# A nanobody against a Prevotellaceae tetratricopeptide repeat protein

The starting design is a 126-residue nanobody (VHH) that sits against the helices of a tetratricopeptide repeat protein from Prevotellaceae. Every structure here, and every gain, loss or tie in binding, is computed rather than measured.

Target sequence, possibly a single domain: MDLNDMNPVLLVAALTQQIAGQEKRAESCSEDAENKAALSKNLLRRGNLLMQMGDKEGAGKDMQRYLQLNPEKIEELTGEFKAEGREHCR

Starting nanobody: EVQLVESGGGLVQPGGSLRLSCAASGRTSSIGLMAWYRQAPGKGRELVAGITRGGTTNYADSVKGRFTISRDNAKNTLYLQMNSLRPEDTAVYYCVALRIRFSDDDPKSVLLIAYWGQGTLVTVSS

A model of the two together, with the target as the first chain:
Amino acid sequence: MDLNDMNPVLLVAALTQQIAGQEKRAESCSEDAENKAALSKNLLRRGNLLMQMGDKEGAGKDMQRYLQLNPEKIEELTGEFKAEGREHCR
Amino acid sequence: EVQLVESGGGLVQPGGSLRLSCAASGRTSSIGLMAWYRQAPGKGRELVAGITRGGTTNYADSVKGRFTISRDNAKNTLYLQMNSLRPEDTAVYYCVALRIRFSDDDPKSVLLIAYWGQGTLVTVSS
């Protein structure tokens, strides 16, 4: 199932629930690197979907939070942001 | 093309205040995020504060309660009000604008493109 086959509203709702739990964990344990990585991935995924749905402000909020968690990533921003496990070589 | 010009830096005593401004020009209609980054001597760049087009803000922990980011969309100008300044706030402060657009190679993907200003020096010293 991809974005063309899946209801993006339902996918955003699922990501929103996951992100809420991850943010709650971050409040209680800000040093949890695994949670930080998972939250960062989901913020990129949700931001991408929101942009595709025309919600530019929602996408902006997710990217803003992503950069707060990963401030060094600003230096990589001339490249493509893809959430889907695309941390690969070029 | 987006151009950013910072102003308002200078020398200030600890406990003092400064207000930084960043004027944006060019193709600003799709700028979704703006932010301030700073670079202290001998350190890398760090996020100070960010603001979305709709006004949602965030801050680095080290400046919360002391700094306020704001944005005038009509003037395409970003501000940073810095109060209760400390020597560790000494840095070159950079304005950053972030464009969100669809990828030409994959229209389902988005790109963030960063535009940087030249920086304005803030020195907090007795």
């Amino acid at each position: 199932m991809d974005l063309n086959d899946m209801n993006p509203v339902l996918l955003v709702a699922a990501l929103t629930q996951q992100i809420a739990g991850q943010e709650k964990r971050a409040e209680s344990c800000s040093e949890d690197a695994e949670n930080k990585a998972a939250l960062s991935k989901n913020l990129l995924r949700r931001g991408n979907l929101l942009m595709q749905m025309g919600d530019k402000e929602g996408a902006g909020k997710d990217m803003q939070r992503y950069l707060q968690l990963n401030p060094e990533k600003i230096e990589e921003l001339t490249g493509e942001f893809k959430a889907e496990g695309r941390e690969h070589c070029r | 093309e987006v151009q950013l010009v910072e102003s308002g830096g200078g020398l200030v005593q600890p406990g003092g205040s400064l207000r930084l401004s960043c004027a944006a020009s060019g193709r600003t209609s799709s700028i979704g995020l703006m932010a301030w980054y700073r670079q202290a001597p001998g350190k890398g760049r760090e996020l100070v504060a960010g603001i979305t087009r709709g006004g949602t803000t965030n801050y680095a922990d080290s400046v919360k309660g002391r700094f306020t980011i704001s944005r005038d969309n009509a003037k395409n100008t970003l501000y940073l009000q810095m109060n209760s300044l400390r020597p560790e706030d000494t840095a070159v402060y950079y304005c950053v604008a972030l464009r969100i657009r669809f990828s030409d190679d994959d229209p389902k993907s988005v790109l963030l493109i960063a535009y940087w200003g030249q920086g304005t020096l803030v020195t907090v010293s007795s």

Numbering runs sequentially along each chain, without an antibody scheme. The binder's CDR2 loop hydrogen-bonds to target E57, Q64 and Q68, while L33 in CDR1 rests against target Q64. CDR3 covers a largely hydrophobic surface that includes target M51, M63 and L77, and framework residues Y37 and W116 meet target I74. Each step makes one mutation in the current lead, the best design so far.

## Step 1: T56->R

Would T56->R hurt the binder's grip on the target? No, predicted binding holds about steady.

In CDR2, T56 lies against target K61 and makes a backbone hydrogen bond to target Q64. Arginine keeps both contacts but brings a positive charge near that lysine. Elsewhere, contacts form with target K56 and G60 while some with Q64 and Q68 disappear, so the effects may cancel. The starting design remains the current lead.

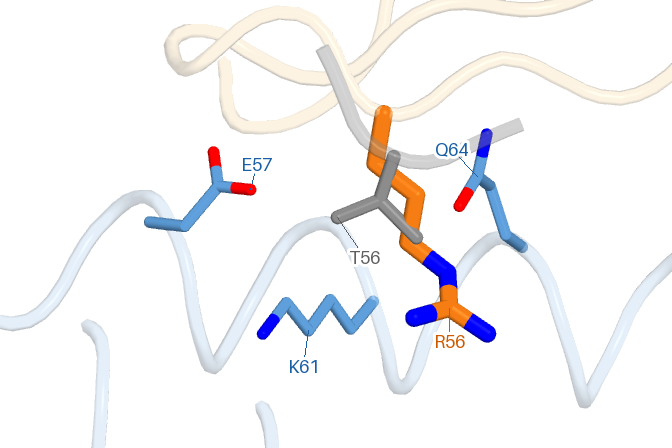
T56->R, with the old side chain in gray, the new one in orange, and target E57, K61 and Q64 in blue. Here and below, any dashes link polar atoms that lie close in one sampled model; the description keeps to bonds found in a majority of the models.

## Step 2: Y59->D

What is the verdict on Y59->D: tighter, looser or the same? Looser, by prediction.

Y59 in CDR2 hydrogen-bonds to target Q68 through its backbone, which aspartate could also do in principle. The variant has no reliably modelled pose, so contacts cannot explain the loss, though the ring may help support the loop. Tyrosine stays.

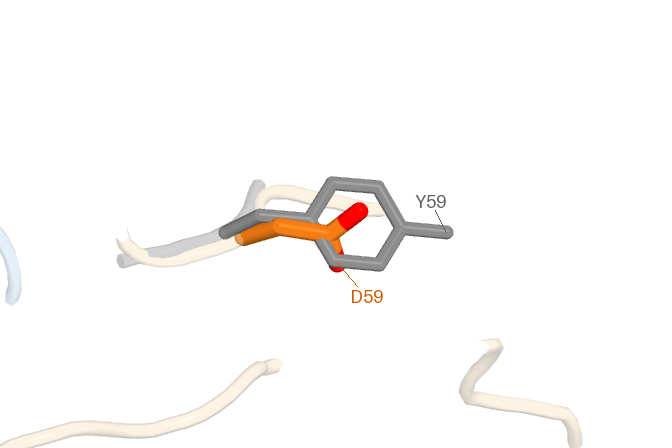
Y59->D, with no target residue near enough to be drawn.

## Step 3: T52->Q

Is T52->Q affinity-enhancing, affinity-reducing or neutral? It is predicted to reduce affinity sharply.

T52 in CDR2 hydrogen-bonds to target E57 and nestles against target K61. With glutamine, the binder cannot be placed with confidence. Glutamine can also donate a hydrogen bond, but its polar group sits farther from the backbone and probably fits this site poorly. The mutation is dropped.

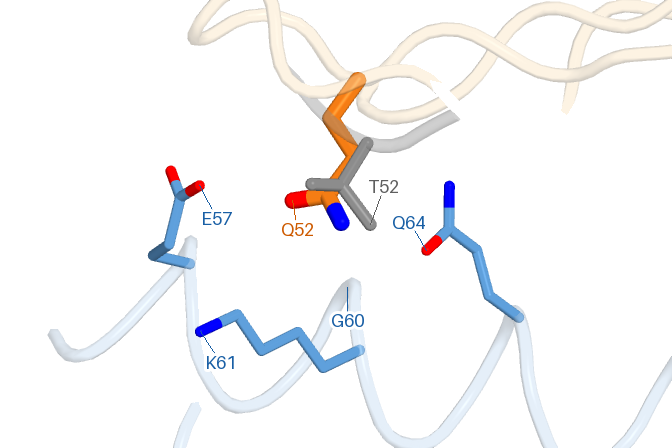
T52->Q beside target E57, G60, K61 and Q64.

## Step 4: L111->D

Compared with the current lead, does L111->D improve binding? Yes, predicted binding improves.

L111 in CDR3 lies against target E80, a hydrophobic side chain beside a charged one. Aspartate makes no lasting target contact, and the pose shifts. Binder S29 gains a backbone hydrogen bond to target K56, binder R45 meets target T78, and binder T52 meets target G60. Binder L47 and N58 stop packing against target Q68, and binder G50 loses its bond to target Q64.

The benefit seems to come from this repositioning, perhaps encouraged by aspartate's preference for water over an acidic neighbor. L111->D is carried forward.

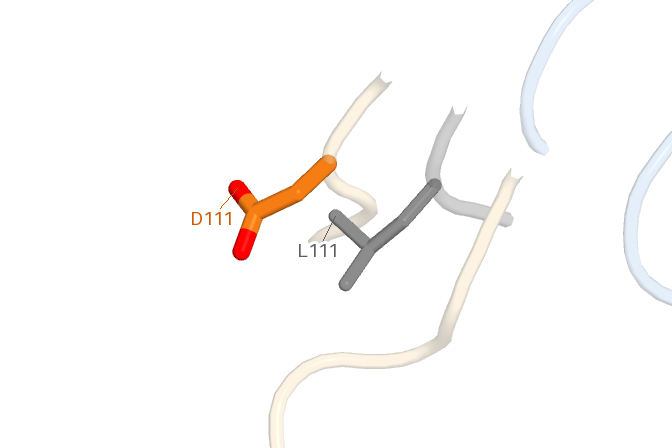
L111->D, with the old binder laid onto the new pose and no target residue close enough to show.

## Step 5: F102->G

Does F102->G weaken the interaction? Yes, the modelled interaction weakens.

In the shifted pose, F102 in CDR3 leans on target N48 and L49. Glycine only grazes N48, and contacts also vanish between binder R45 and target T78 and between binder T52 and target Q64. In this background the ring appears to supply useful packing, and the current lead is unchanged.

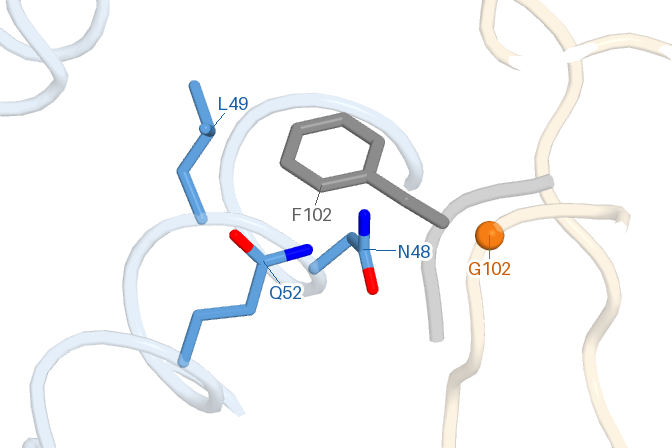
F102->G near target N48, L49 and Q52.

## Step 6: R53->W

Is the R53->W version a better binder than the current lead? Yes, it is predicted to be the better binder.

R53 in CDR2 presses against target K56, putting like charges close together. Tryptophan keeps the contact without the charge. It probably relieves repulsion while offering a flat ring to the lysine's hydrocarbon stem. R53->W joins L111->D in the current lead.

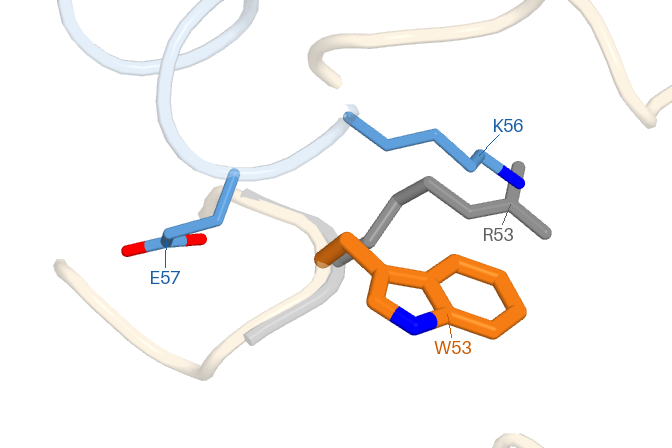
R53->W beside target K56 and E57.

## Step 7: F102->G alongside W53

Would F102->G hurt the grip of the binder that now carries W53? No, it is predicted to improve it.

Here F102 rests only on target N48, without the L49 contact it has in step 5. Glycine again just brushes N48, but binder P107 now reaches target N4. The ring may have less to contribute in this background, so that a more flexible loop can settle better. A mutation's effect can depend on the rest of the design, and this time F102->G is kept.

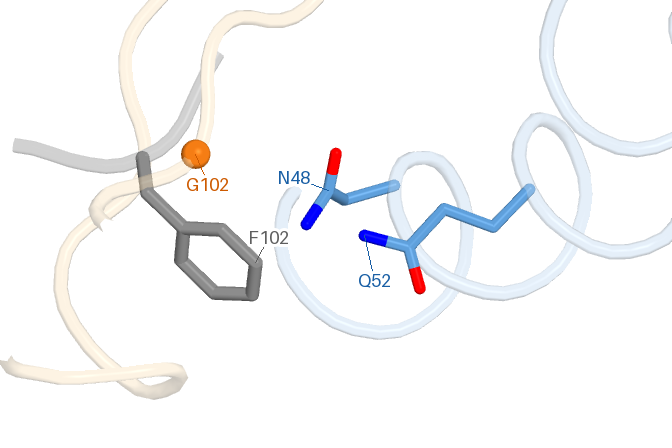
F102->G near target N48 and Q52.

## Step 8: G32->Y

Does G32->Y make binding tighter, looser or the same? Much looser, according to the prediction.

G32 in CDR1 skims target M51, K56, G60 and M63. Tyrosine makes fuller contact with M51, K56 and M63, while binder V110 loses its contact with target R45. The bulky ring may act as a wedge, or the loop may need glycine's backbone freedom. Glycine stays.

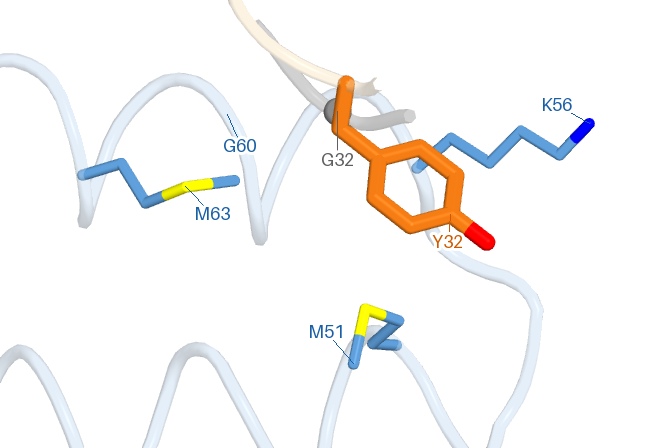
G32->Y among target M51, K56, G60 and M63.

## Step 9: A114->R

Should A114->R be classed as enhancing, reducing or neutral for affinity? As strongly reducing, in computed terms.

A114 in CDR3 sets its methyl group against target L77. The arginine variant yields no trustworthy pose, plausibly because a long, charged side chain cannot fit this close hydrophobic contact. Alanine is retained.

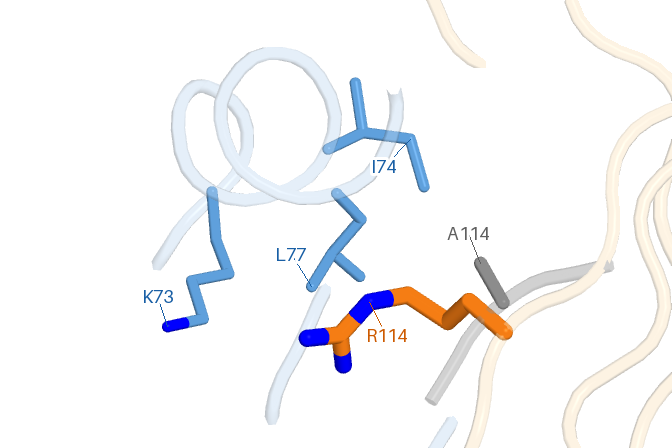
A114->R, with the variant laid onto the earlier design's pose beside target K73, I74 and L77.

## Step 10: K108->W

Set against the current lead, does K108->W bind better? No, predicted binding is on a par.

K108 in CDR3 lies along target R45. Tryptophan keeps that contact, adds a backbone hydrogen bond to the same arginine, and reaches target L3, L11 and L15. These contacts look favorable and do not explain the tie. The current lead keeps lysine.

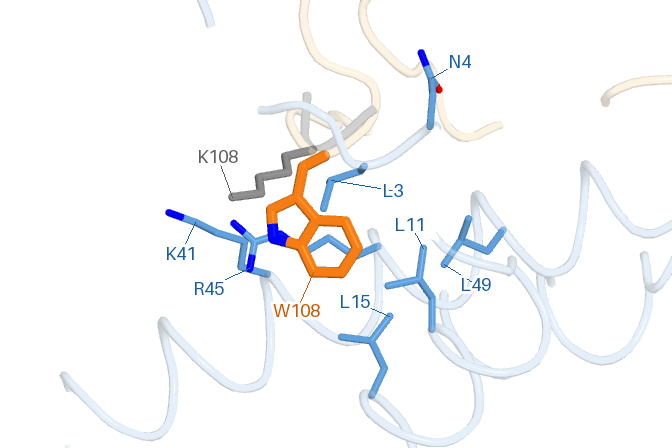
K108->W with target L3, L11, L15, R45 and nearby residues.

## Step 11: I51->N

Does I51->N weaken the interaction with the target? Yes, it weakens the predicted interaction greatly.

Binder I51 in CDR2 hardly reaches target Q64, and asparagine makes no stable target contact. Yet binder T56 and N58 both lose their hydrogen bonds to Q64, and N58 also loses its packing there. A new backbone bond from binder K108 to target R45 apparently cannot compensate. Isoleucine probably braces CDR2 from within, and it stays.

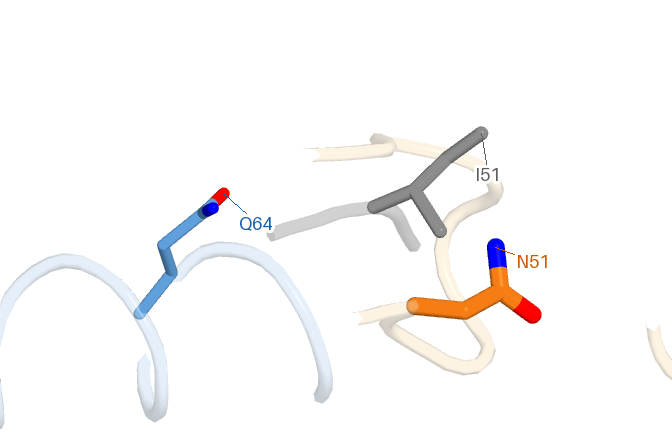
I51->N near target Q64.

## Step 12: L33->N

Is the L33->N version the better binder? No, it is predicted to be far poorer.

L33 in CDR1 fits against target M63 and Q64. Asparagine keeps M63 but trades Q64 for target G60, hydrogen-bonding to its backbone. Binder L98 gains contact with M63, while binder S29 loses its bond to target K56 and binder T52 leaves target K61. The new polar contact seems a poor substitute for leucine's hydrophobic fit, and the mutation is dropped.

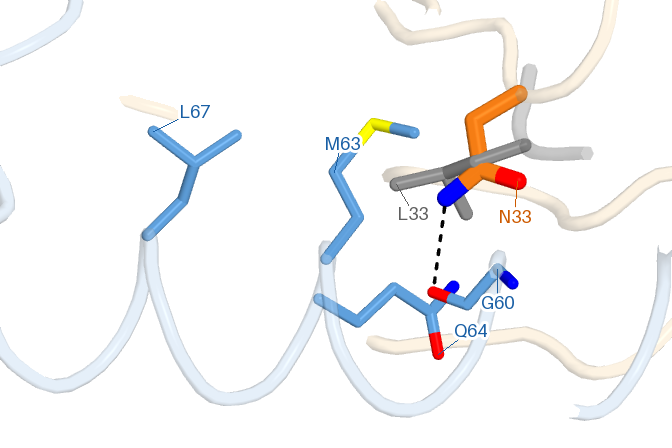
L33->N among target G60, M63, Q64 and L67.

## Step 13: L33->T

Would L33->T hurt the binder's hold? Yes, it is expected to weaken binding severely.

Threonine still touches target M63 but loses target Q64, and binder P107 parts from target N4. Both replacements at position 33 are more polar than leucine and both give up Q64, which suggests the site needs leucine's nonpolar bulk and reach. Leucine remains.

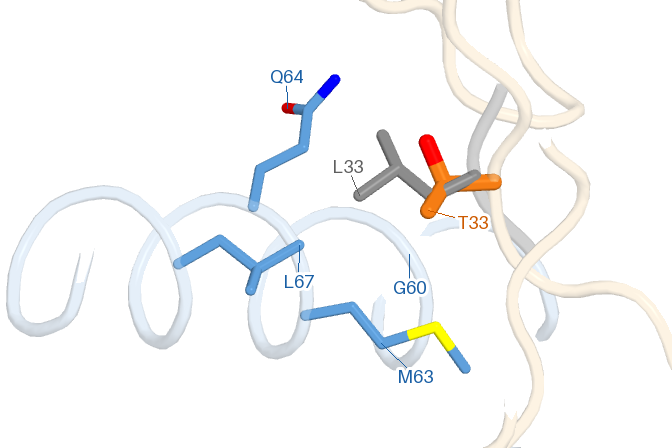
L33->T among target G60, M63, Q64 and L67.

## Step 14: I100->V

What is the verdict on I100->V: tighter, looser or unchanged? Predicted binding is about the same.

I100 in CDR3 contacts target L44, G47, N48 and M63. Valine, one carbon smaller, keeps only N48 and M63. It is still branched and hydrophobic, which may preserve the part of the contact that matters most. The current lead keeps isoleucine.

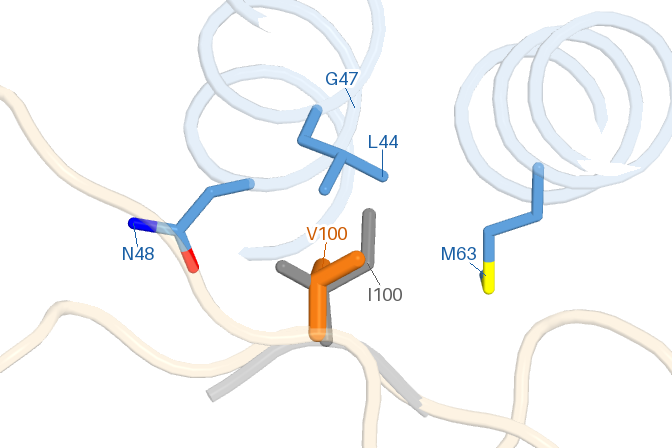
I100->V against target L44, G47, N48 and M63.

## Step 15: N58->L

Does N58->L enhance affinity, reduce it or leave it alone? It reduces predicted affinity by a wide margin.

N58 in CDR2 rests on target Q64 and hydrogen-bonds to it. Leucine touches Q64 and target Q68, but its side chain cannot form that bond, and binder P107 also loses target N4. The glutamine's amide likely needs a polar partner here, and asparagine stays.

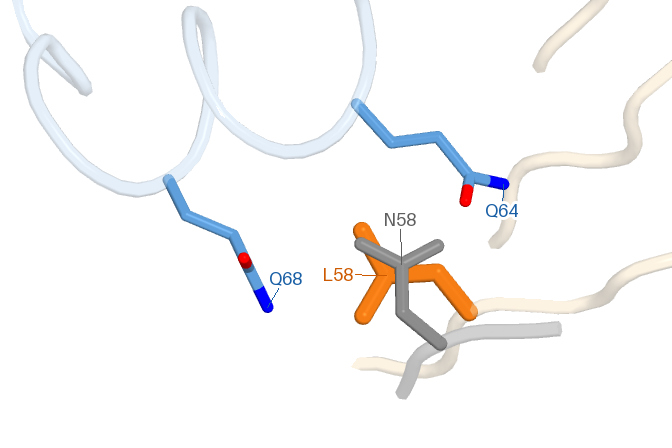
N58->L beside target Q64 and Q68.

## Step 16: T52->S

Compared with the current lead, does T52->S improve binding? No, computed binding declines.

Binder T52 now hydrogen-bonds to target E57 and packs against target G60, K61 and Q64. Serine keeps the bond and G60 but loses K61 and Q64, and binder N58 stops packing against Q64. Together with step 3, this suggests the site suits a short side chain with both a hydroxyl and a methyl group. Threonine is retained.

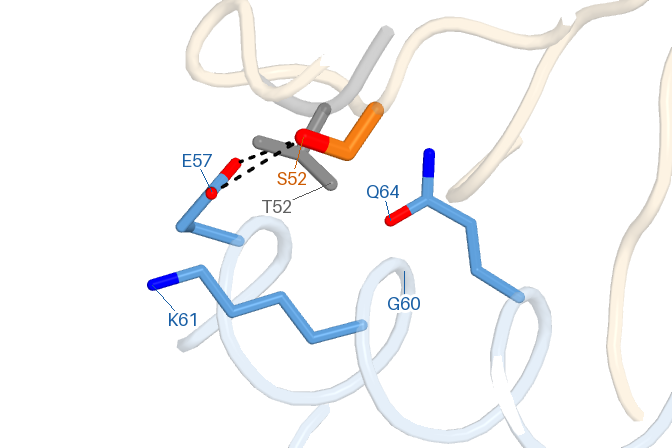
T52->S beside target E57, G60, K61 and Q64.

## The design with R53->W/F102->G/L111->D

Which design ranks best overall? The one from step 7, carrying R53->W/F102->G/L111->D. It is predicted to bind far better than the start, and its interface is modelled with confidence.

Final nanobody: EVQLVESGGGLVQPGGSLRLSCAASGRTSSIGLMAWYRQAPGKGRELVAGITWGGTTNYADSVKGRFTISRDNAKNTLYLQMNSLRPEDTAVYYCVALRIRGSDDDPKSVDLIAYWGQGTLVTVSS

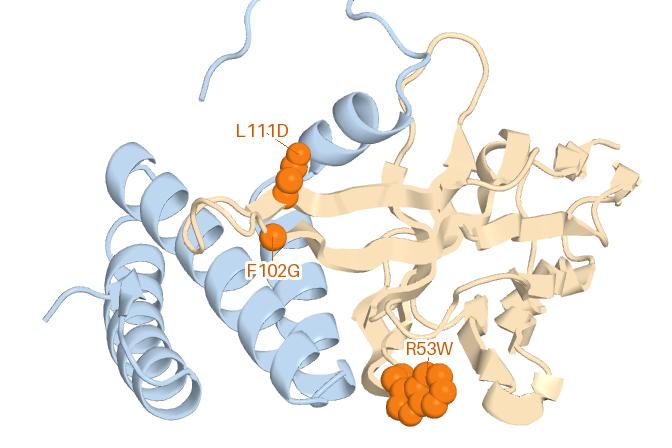
The whole final complex, with the target in pale blue, the binder in pale orange and the side chains that differ from the start as orange spheres.

## What does this target want from a binder?

The predictions favor a precisely fitted, polar CDR2 facing target E57, K61 and Q64. Binder T52 and the G54 backbone bond to E57, while binder N58 and the T56 backbone bond to Q64. Hydrophobic I51 and aromatic Y59 appear to support this loop. Beside target K56, neutral tryptophan is preferred to arginine at binder position 53. In CDR1, the favored pair is tiny G32 and hydrophobic L33.

Across target L44, M63, L67, I74 and L77, the predictions favor nonpolar packing from binder Y37, I100, V110, L112, A114 and W116. Aspartate is preferred to leucine at binder position 111, where it makes no steady contact, and glycine at 102 helps only in the background containing W53. Arginine at 56, valine at 100 and tryptophan at 108 are tolerated without predicted gain.

The predictions argue against bulk at binder positions 32 and 114, polar replacements at 33 and 51, aspartate at 59, a longer or slimmer side chain at 52, and loss of the hydrogen bond at 58. Added contact alone does not reliably improve predicted binding to this target.